Target, the (S)-ureidoglycine aminohydrolase cupin domain-containing protein from Micrococcales: MAHTETPAHLAAGAVTDTLALELPLEQLPAEEVRAGAPRAGATDIDAGPGLELGVWEMTEGTAVDVEADECFVVLRGSATVTIFSDGDEPDAVLELGPGSLGRLAAGMRTEWVIHEDLRKVYILPVG

Starting nanobody, numbered sequentially along the chain: EVQLVESGGGVVQPGGSLRLSCVASRISIDKLFMAWYRQTPGNQRDWLATIFSEGETNYADSVKGRFTVSRDNAKNTVYLQMNSLRPEDTALYYCRDILYDYWGQGTLVTVSS

All structures and binding changes described here come from computational prediction, and none has been measured in the lab.

## Mutant 1: E54I/N58Q

The CDR2 pair E54I/N58Q is predicted to weaken binding sharply relative to the starting design. In that design, binder E54 forms a salt bridge with target R34, and binder N58 hydrogen-bonds to the backbone of target V33. Isoleucine cannot pair with a charge, and glutamine holds its amide one carbon farther out than asparagine. The mutant has no reliable pose, so its contacts cannot be read, and either mutation could be responsible. The starting design remains the best design so far.

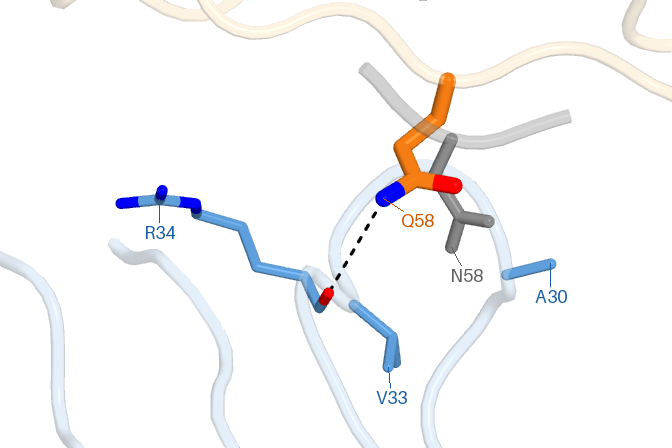
N58Q near target A30, V33 and R34, with the old side chain in gray, the new one in orange and the target's residues in blue. These views use one predicted model apiece and draw its polar contacts as dashes; the text counts only contacts that most of the models share.

## Mutant 2: I98F

I98F, in CDR3, is predicted to destabilize the complex severely. Binder I98 rests against E31 and E32 in a target helix, and with phenylalanine in its place the model finds no convincing pose. Since this is the only change, the effect belongs to position 98. A likely explanation is that the space beside the helix is too tight for a rigid aromatic ring. The mutation is dropped.

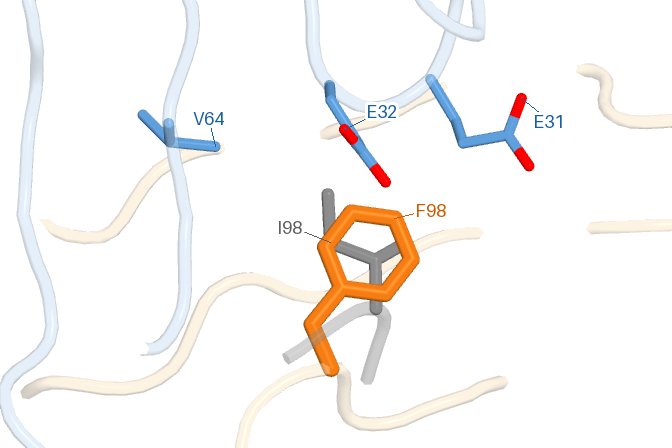
I98F beside target E31, E32 and V64.

## Mutant 3: S53R/E54D/I98V

With S53R/E54D/I98V, the nanobody is predicted to bind much more tightly. Binder S53 only grazes target F84, whereas the long side chain of R53 packs against it. D54 keeps the salt bridge to target R34 on a shorter side chain. V98, one carbon smaller than isoleucine, still packs on target E31 but gives up E32.

Nearby contacts shift too. Binder F33 now packs on target R109, binder D97 forms a salt bridge with that same arginine, and framework Y37 packs on target E31. Binder E56 loses its salt bridge to target R34. Better coverage of F84 and less bulk against the helix are both plausible sources of the gain, but the mutations cannot be credited separately. All three are carried forward in the new best design so far.

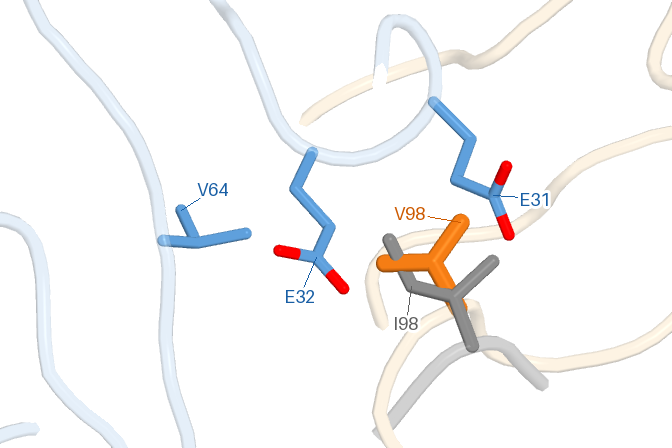
I98V with target E31, E32 and V64.

## Mutant 4: T50N/D54W/R96G

T50N/D54W/R96G is predicted to bind far more weakly than mutant 3. Each mutation replaces a polar anchor: binder T50 hydrogen-bonds to the backbone of target E31, D54 pairs with target R34, and R96 forms a salt bridge with the E31 side chain. Neither tryptophan nor glycine can supply the missing charge, and asparagine presents its polar groups differently from threonine. No dependable pose emerges. Losing two salt bridges at once could account for this, although the share of each mutation is unknown. None is kept.

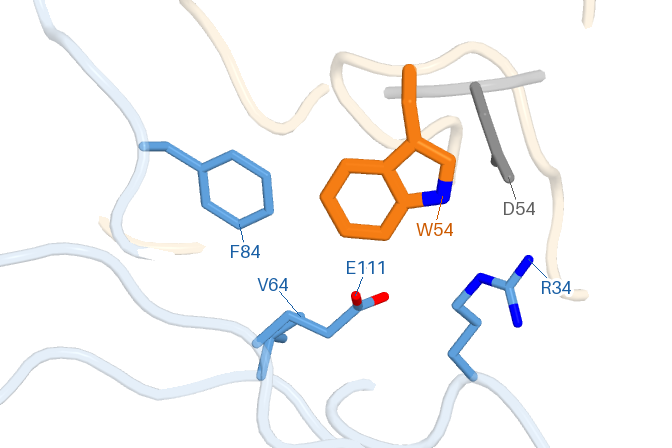
D54W among target R34, V64, F84 and E111.

## Mutant 5: N58W/V98N

A large loss of binding is predicted for N58W/V98N. Tryptophan puts a bulky ring where binder N58 hydrogen-bonds to the backbone of target V33. Asparagine puts a polar amide where binder V98 makes a nonpolar contact with target E31. The model cannot place the mutant with confidence, so crowding at 58 and poorer packing at 98 both remain possible causes. Mutant 3 is still the best design so far.

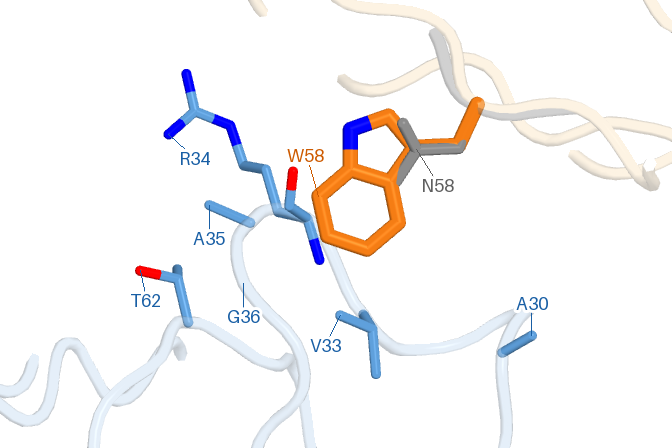
N58W, laid onto the earlier design's pose, with target A30, V33, R34, A35, G36 and T62.

## Mutant 6: I29L/R53S/V98I

I29L/R53S/V98I is predicted to destabilize the complex. Binder position 29, in CDR1, makes no consistent contact with the target as either residue. The other two mutations restore starting residues: S53 gives up the packing on target F84, and I98 again touches both target E31 and E32. Binder F52 also loses its packing on target E32 and V33, and binder F33 loses target R109.

This supports the idea that R53, V98 or both contribute to the gain in mutant 3, though an indirect effect of I29L cannot be excluded. The mutations are set aside.

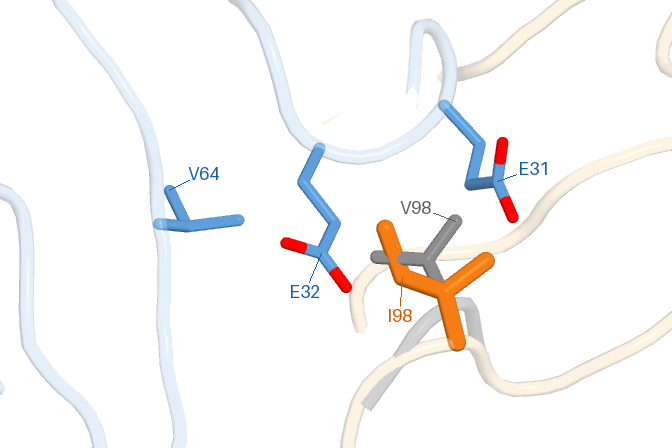
V98I next to target E31, E32 and V64.

## Mutant 7: F33W/R96H/V98L

The model predicts that F33W/R96H/V98L greatly weakens binding. Binder F33, in CDR1, packs on target V64, F84 and R109. The larger W33 keeps V64 and F84 but trades R109 for D65 and T110. Binder H96, shorter than arginine and mostly uncharged, loses the salt bridge to target E31 and makes no lasting contact. L98 packs on E31, as valine does.

Binder Y100 gains a hydrogen bond to target D86, but binder Y37 loses its packing on target E31, D97 its salt bridge to target R109, and L99 its packing on target V64. The missing charge at 96 is a natural suspect, and the larger ring at 33 may also displace its neighbors. Mutant 3 stands.

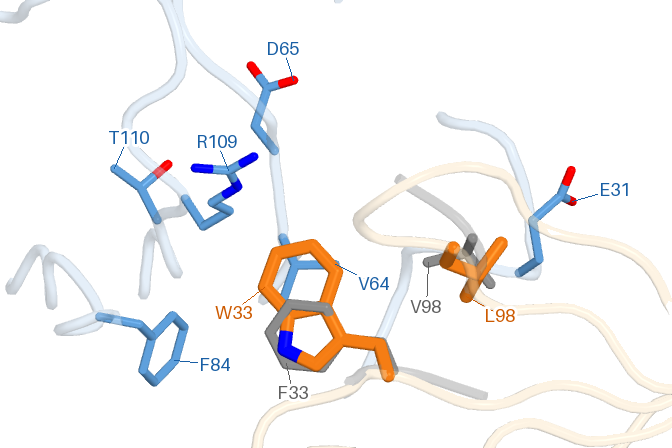
F33W and V98L with target E31, V64, D65, F84, R109 and T110.

## Mutant 8: E56T/Y100R

E56T/Y100R is predicted to strengthen binding. Binder T56 packs on target R34 just as E56 does, and the glutamate has no salt bridge left to lose in this background. In CDR3, Y100 has no consistent contact, whereas R100 forms a salt bridge with target D86 and packs on target R109.

That brings two positive charges close together, which the nearby aspartate may help to offset. The predicted gain also comes despite the loss of the three contacts that binder F33, Y37 and D97 acquired in mutant 3. The new salt bridge is the most visible explanation, but E56T may contribute. Both mutations join the best design so far.

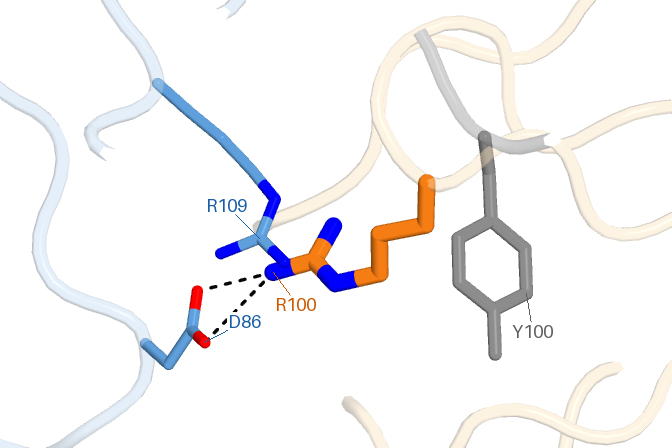
Y100R with target D86 and R109.

## Mutant 9: R53Q/V98R

R53Q/V98R is predicted to leave the complex much less stable than with mutant 8. In that design, binder R53 both packs on target F84 and forms a salt bridge with target D91, and glutamine lacks the charge for the second role. Binder V98 now only brushes target E31 and E32. An arginine might seem well suited to those glutamates, but the mutant yields no trustworthy pose. Its bulk may be too much for position 98, as phenylalanine's seems to be, or the loss of R53 may dominate. Neither mutation is retained.

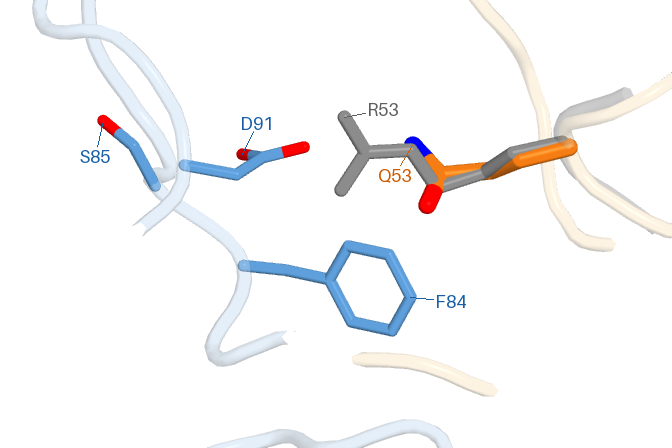
R53Q, overlaid on the earlier design's pose, near target F84, S85 and D91.

## Mutant 10: T50Q/N58F/R100Y

The nanobody carrying T50Q/N58F/R100Y is predicted to bind much more weakly. Binder T50 and N58 hydrogen-bond to the backbone of target E31 and V33, respectively. Glutamine is longer than threonine, phenylalanine has no polar group to offer, and Y100 cannot keep the salt bridge to target D86. The pose is too uncertain to interpret. Earlier designs dock with Y100, so suspicion falls more on positions 50 and 58, where larger side chains may not fit so close to the target's main chain. Mutant 8 remains the best design so far.

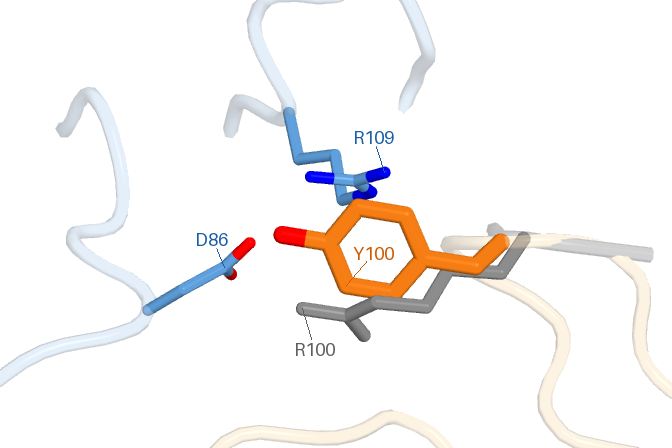
R100Y, placed on the earlier design's pose, with target D86 and R109.

## Mutant 11: D54T

D54T alone is predicted to weaken binding drastically. Binder D54 packs on target R34 and forms a salt bridge with it. Threonine is similar in size and still polar, but neutral, and the mutant has no reliable pose. This points to the negative charge as the important feature. It agrees with the other variants at 54: glutamate and aspartate support a docked complex, while the mutants containing isoleucine or tryptophan do not. D54 stays.

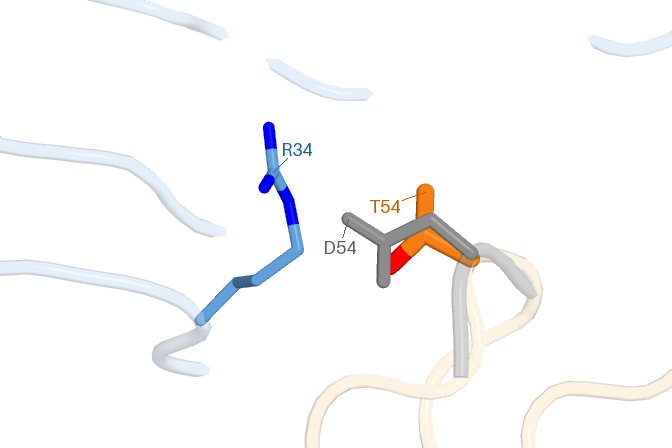
D54T, superimposed on the earlier design's pose, beside target R34.

## Mutant 12: D30S/R53T/R100Y

For D30S/R53T/R100Y, the prediction is a less stable complex. Binder position 30 has no regular contact before or after. T53 hardly reaches target F84 and loses the salt bridge to D91, while Y100 merely skims target R109 and loses the salt bridge to D86.

Binder K31 picks up a salt bridge with target D91 and a hydrogen bond to S85, and binder Y37 packs on target E31 again. These contacts apparently do not make up for the two arginines, whose separate contributions remain unresolved. Mutant 8 is kept.

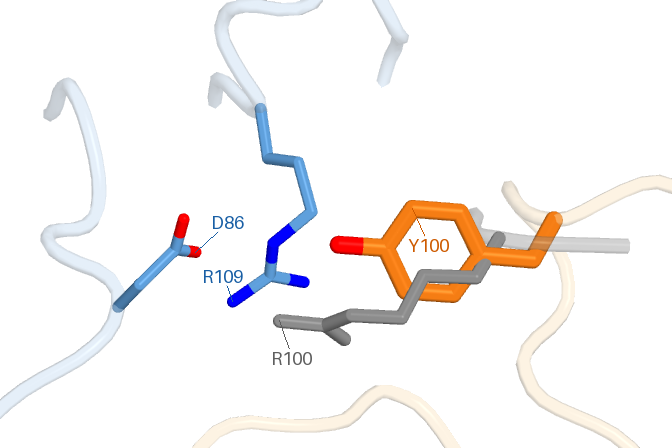
R100Y alongside target D86 and R109.

## Mutant 13: F33I

The single mutation F33I is predicted to stabilize the complex. Binder I33 packs on the same hydrophobic pair as phenylalanine, target V64 and F84, and binder L99 now reaches F84 as well. The smaller, branched side chain may leave room for L99 to close in on this patch. That reading is consistent with mutant 7, where the larger W33 accompanies a lost L99 contact. The gain here belongs to F33I alone, and this mutant becomes the best design so far.

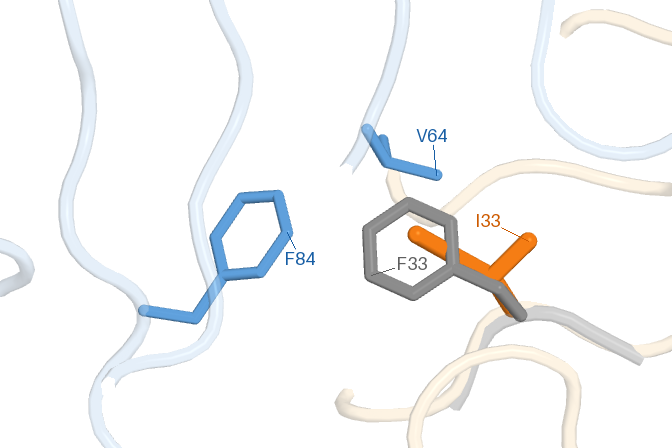
F33I against target V64 and F84.

## Mutant 14: R53D/V98I/R100Y

Compared with mutant 13, R53D/V98I/R100Y is predicted to bind more weakly. Reversing the charge at binder position 53 changes its partner: D53 leaves target F84 and D91 and pairs with target R34. I98 packs on target E31, which valine touches only lightly. Y100 still packs on target R109, but its link to D86 is a hydrogen bond in place of a salt bridge.

Binder K31 shifts from packing on target D86 to contacts with D91 and the S85 backbone, and binder N58 adds a hydrogen bond to the backbone of target A30. Binder I33, however, loses target F84. The new polar contacts seem a poor exchange for the arginines and the coverage of F84. These mutations are not carried forward.

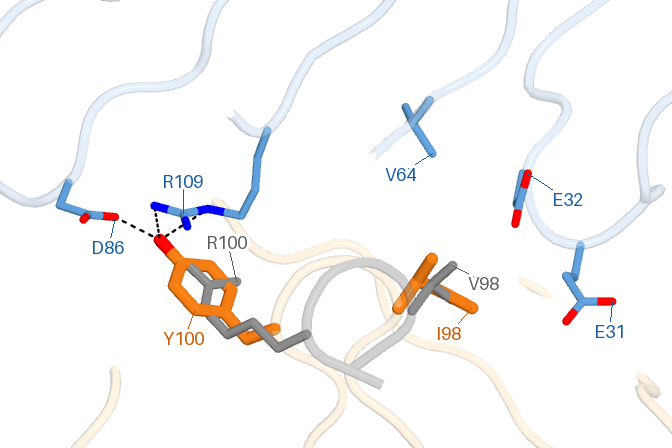
R100Y and V98I with target E31, E32, V64, D86 and R109.

## Mutant 15: K31R/R53F/R100I

K31R/R53F/R100I is predicted to destabilize the complex substantially. Binder K31 packs on target D86 and hydrogen-bonds to the backbone of G87. R31 instead forms a salt bridge with target D91 and hydrogen-bonds to the S85 backbone, while its own backbone bonds to target R109. Binder F53 keeps the packing on target F84 without the charge, and I100 makes no persistent contact.

Binder V98 gains packing on target E31, but I33 and L99 both lose target F84. As in mutants 12 and 14, pairing position 31 with D91 does not rescue a design lacking R53 and R100. The thinner packing on F84 may add to the loss. Mutant 13 remains the best design so far.

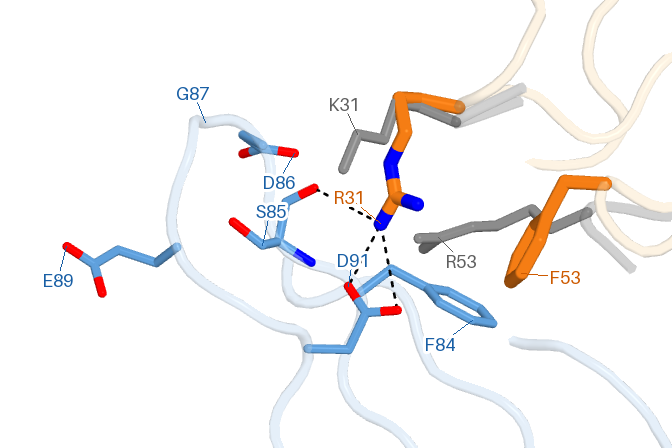
K31R and R53F with target F84, S85, D86, G87, E89 and D91.

## Mutant 16: N58T

N58T is predicted to leave binding essentially unchanged. Binder N58 hydrogen-bonds to the backbone of target V33 and R34, whereas T58 makes only glancing contact with them. Those bonds therefore appear dispensable. If position 58 contributes to the losses in mutants 1, 5 and 10, the greater size of glutamine, tryptophan and phenylalanine is the likelier cause. With no clear gain, N58 is retained.

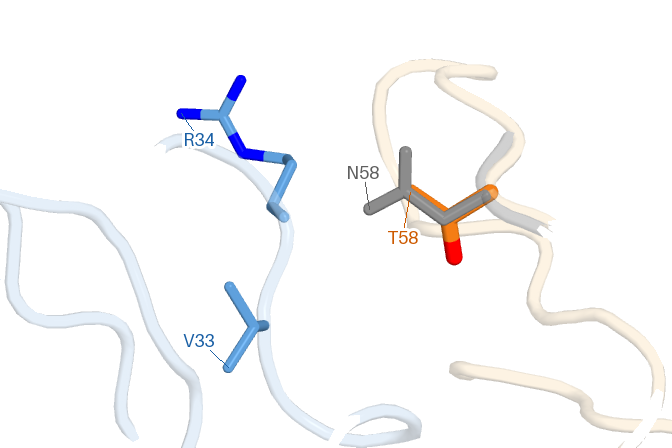
N58T near target V33 and R34.

## The final design

The best design overall is mutant 13, which differs from the start by F33I/S53R/E54D/E56T/I98V/Y100R. It is predicted to bind much more tightly than the starting nanobody, with a confidently modelled interface.

Final sequence: EVQLVESGGGVVQPGGSLRLSCVASRISIDKLIMAWYRQTPGNQRDWLATIFRDGTTNYADSVKGRFTVSRDNAKNTVYLQMNSLRPEDTALYYCRDVLRDYWGQGTLVTVSS

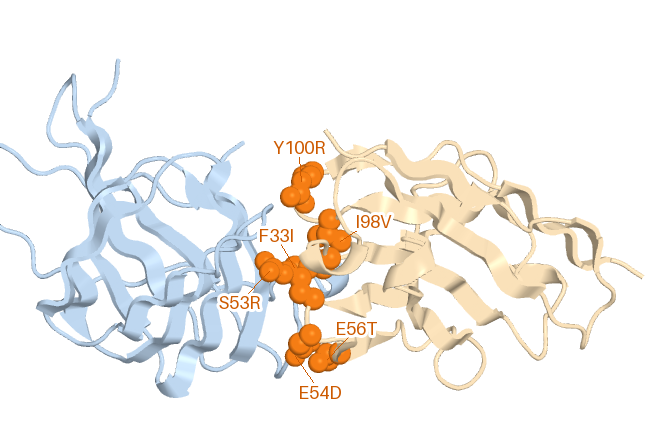
The whole final complex, with the target in pale blue, the binder in pale orange and the side chains that differ from the start as orange spheres.

## What this target wants from a binder

The predictions favor a hydrophobic center surrounded by complementary charges. At the center, target V64 and F84 are covered by binder I33 and L99, with F52 also on V64. Isoleucine does better than phenylalanine at 33. L99 and F52 are never varied, so the case for them rests on their contacts.

Around that center, the clearest preference is an acidic residue at binder position 54, facing target R34. Arginine is favored at 53, where it packs on target F84 and pairs with D91, and at 100, where it pairs with target D86. Binder K31 contacts the same target loop at D86 and G87. Target E31 is held by binder R96, Y37, T50 and W47, an arrangement worth preserving. The evidence for positions 31, 50, 53, 96 and 100 comes only from combined mutations.

Small side chains are favored against the target's helix and the loop that follows it: valine at binder position 98, threonine at 50, and asparagine or threonine at 58. The predictions argue against bulk at these positions, most directly an aromatic ring at 98, and against removing the charge at 54 or trading away the interface arginines for new contacts elsewhere.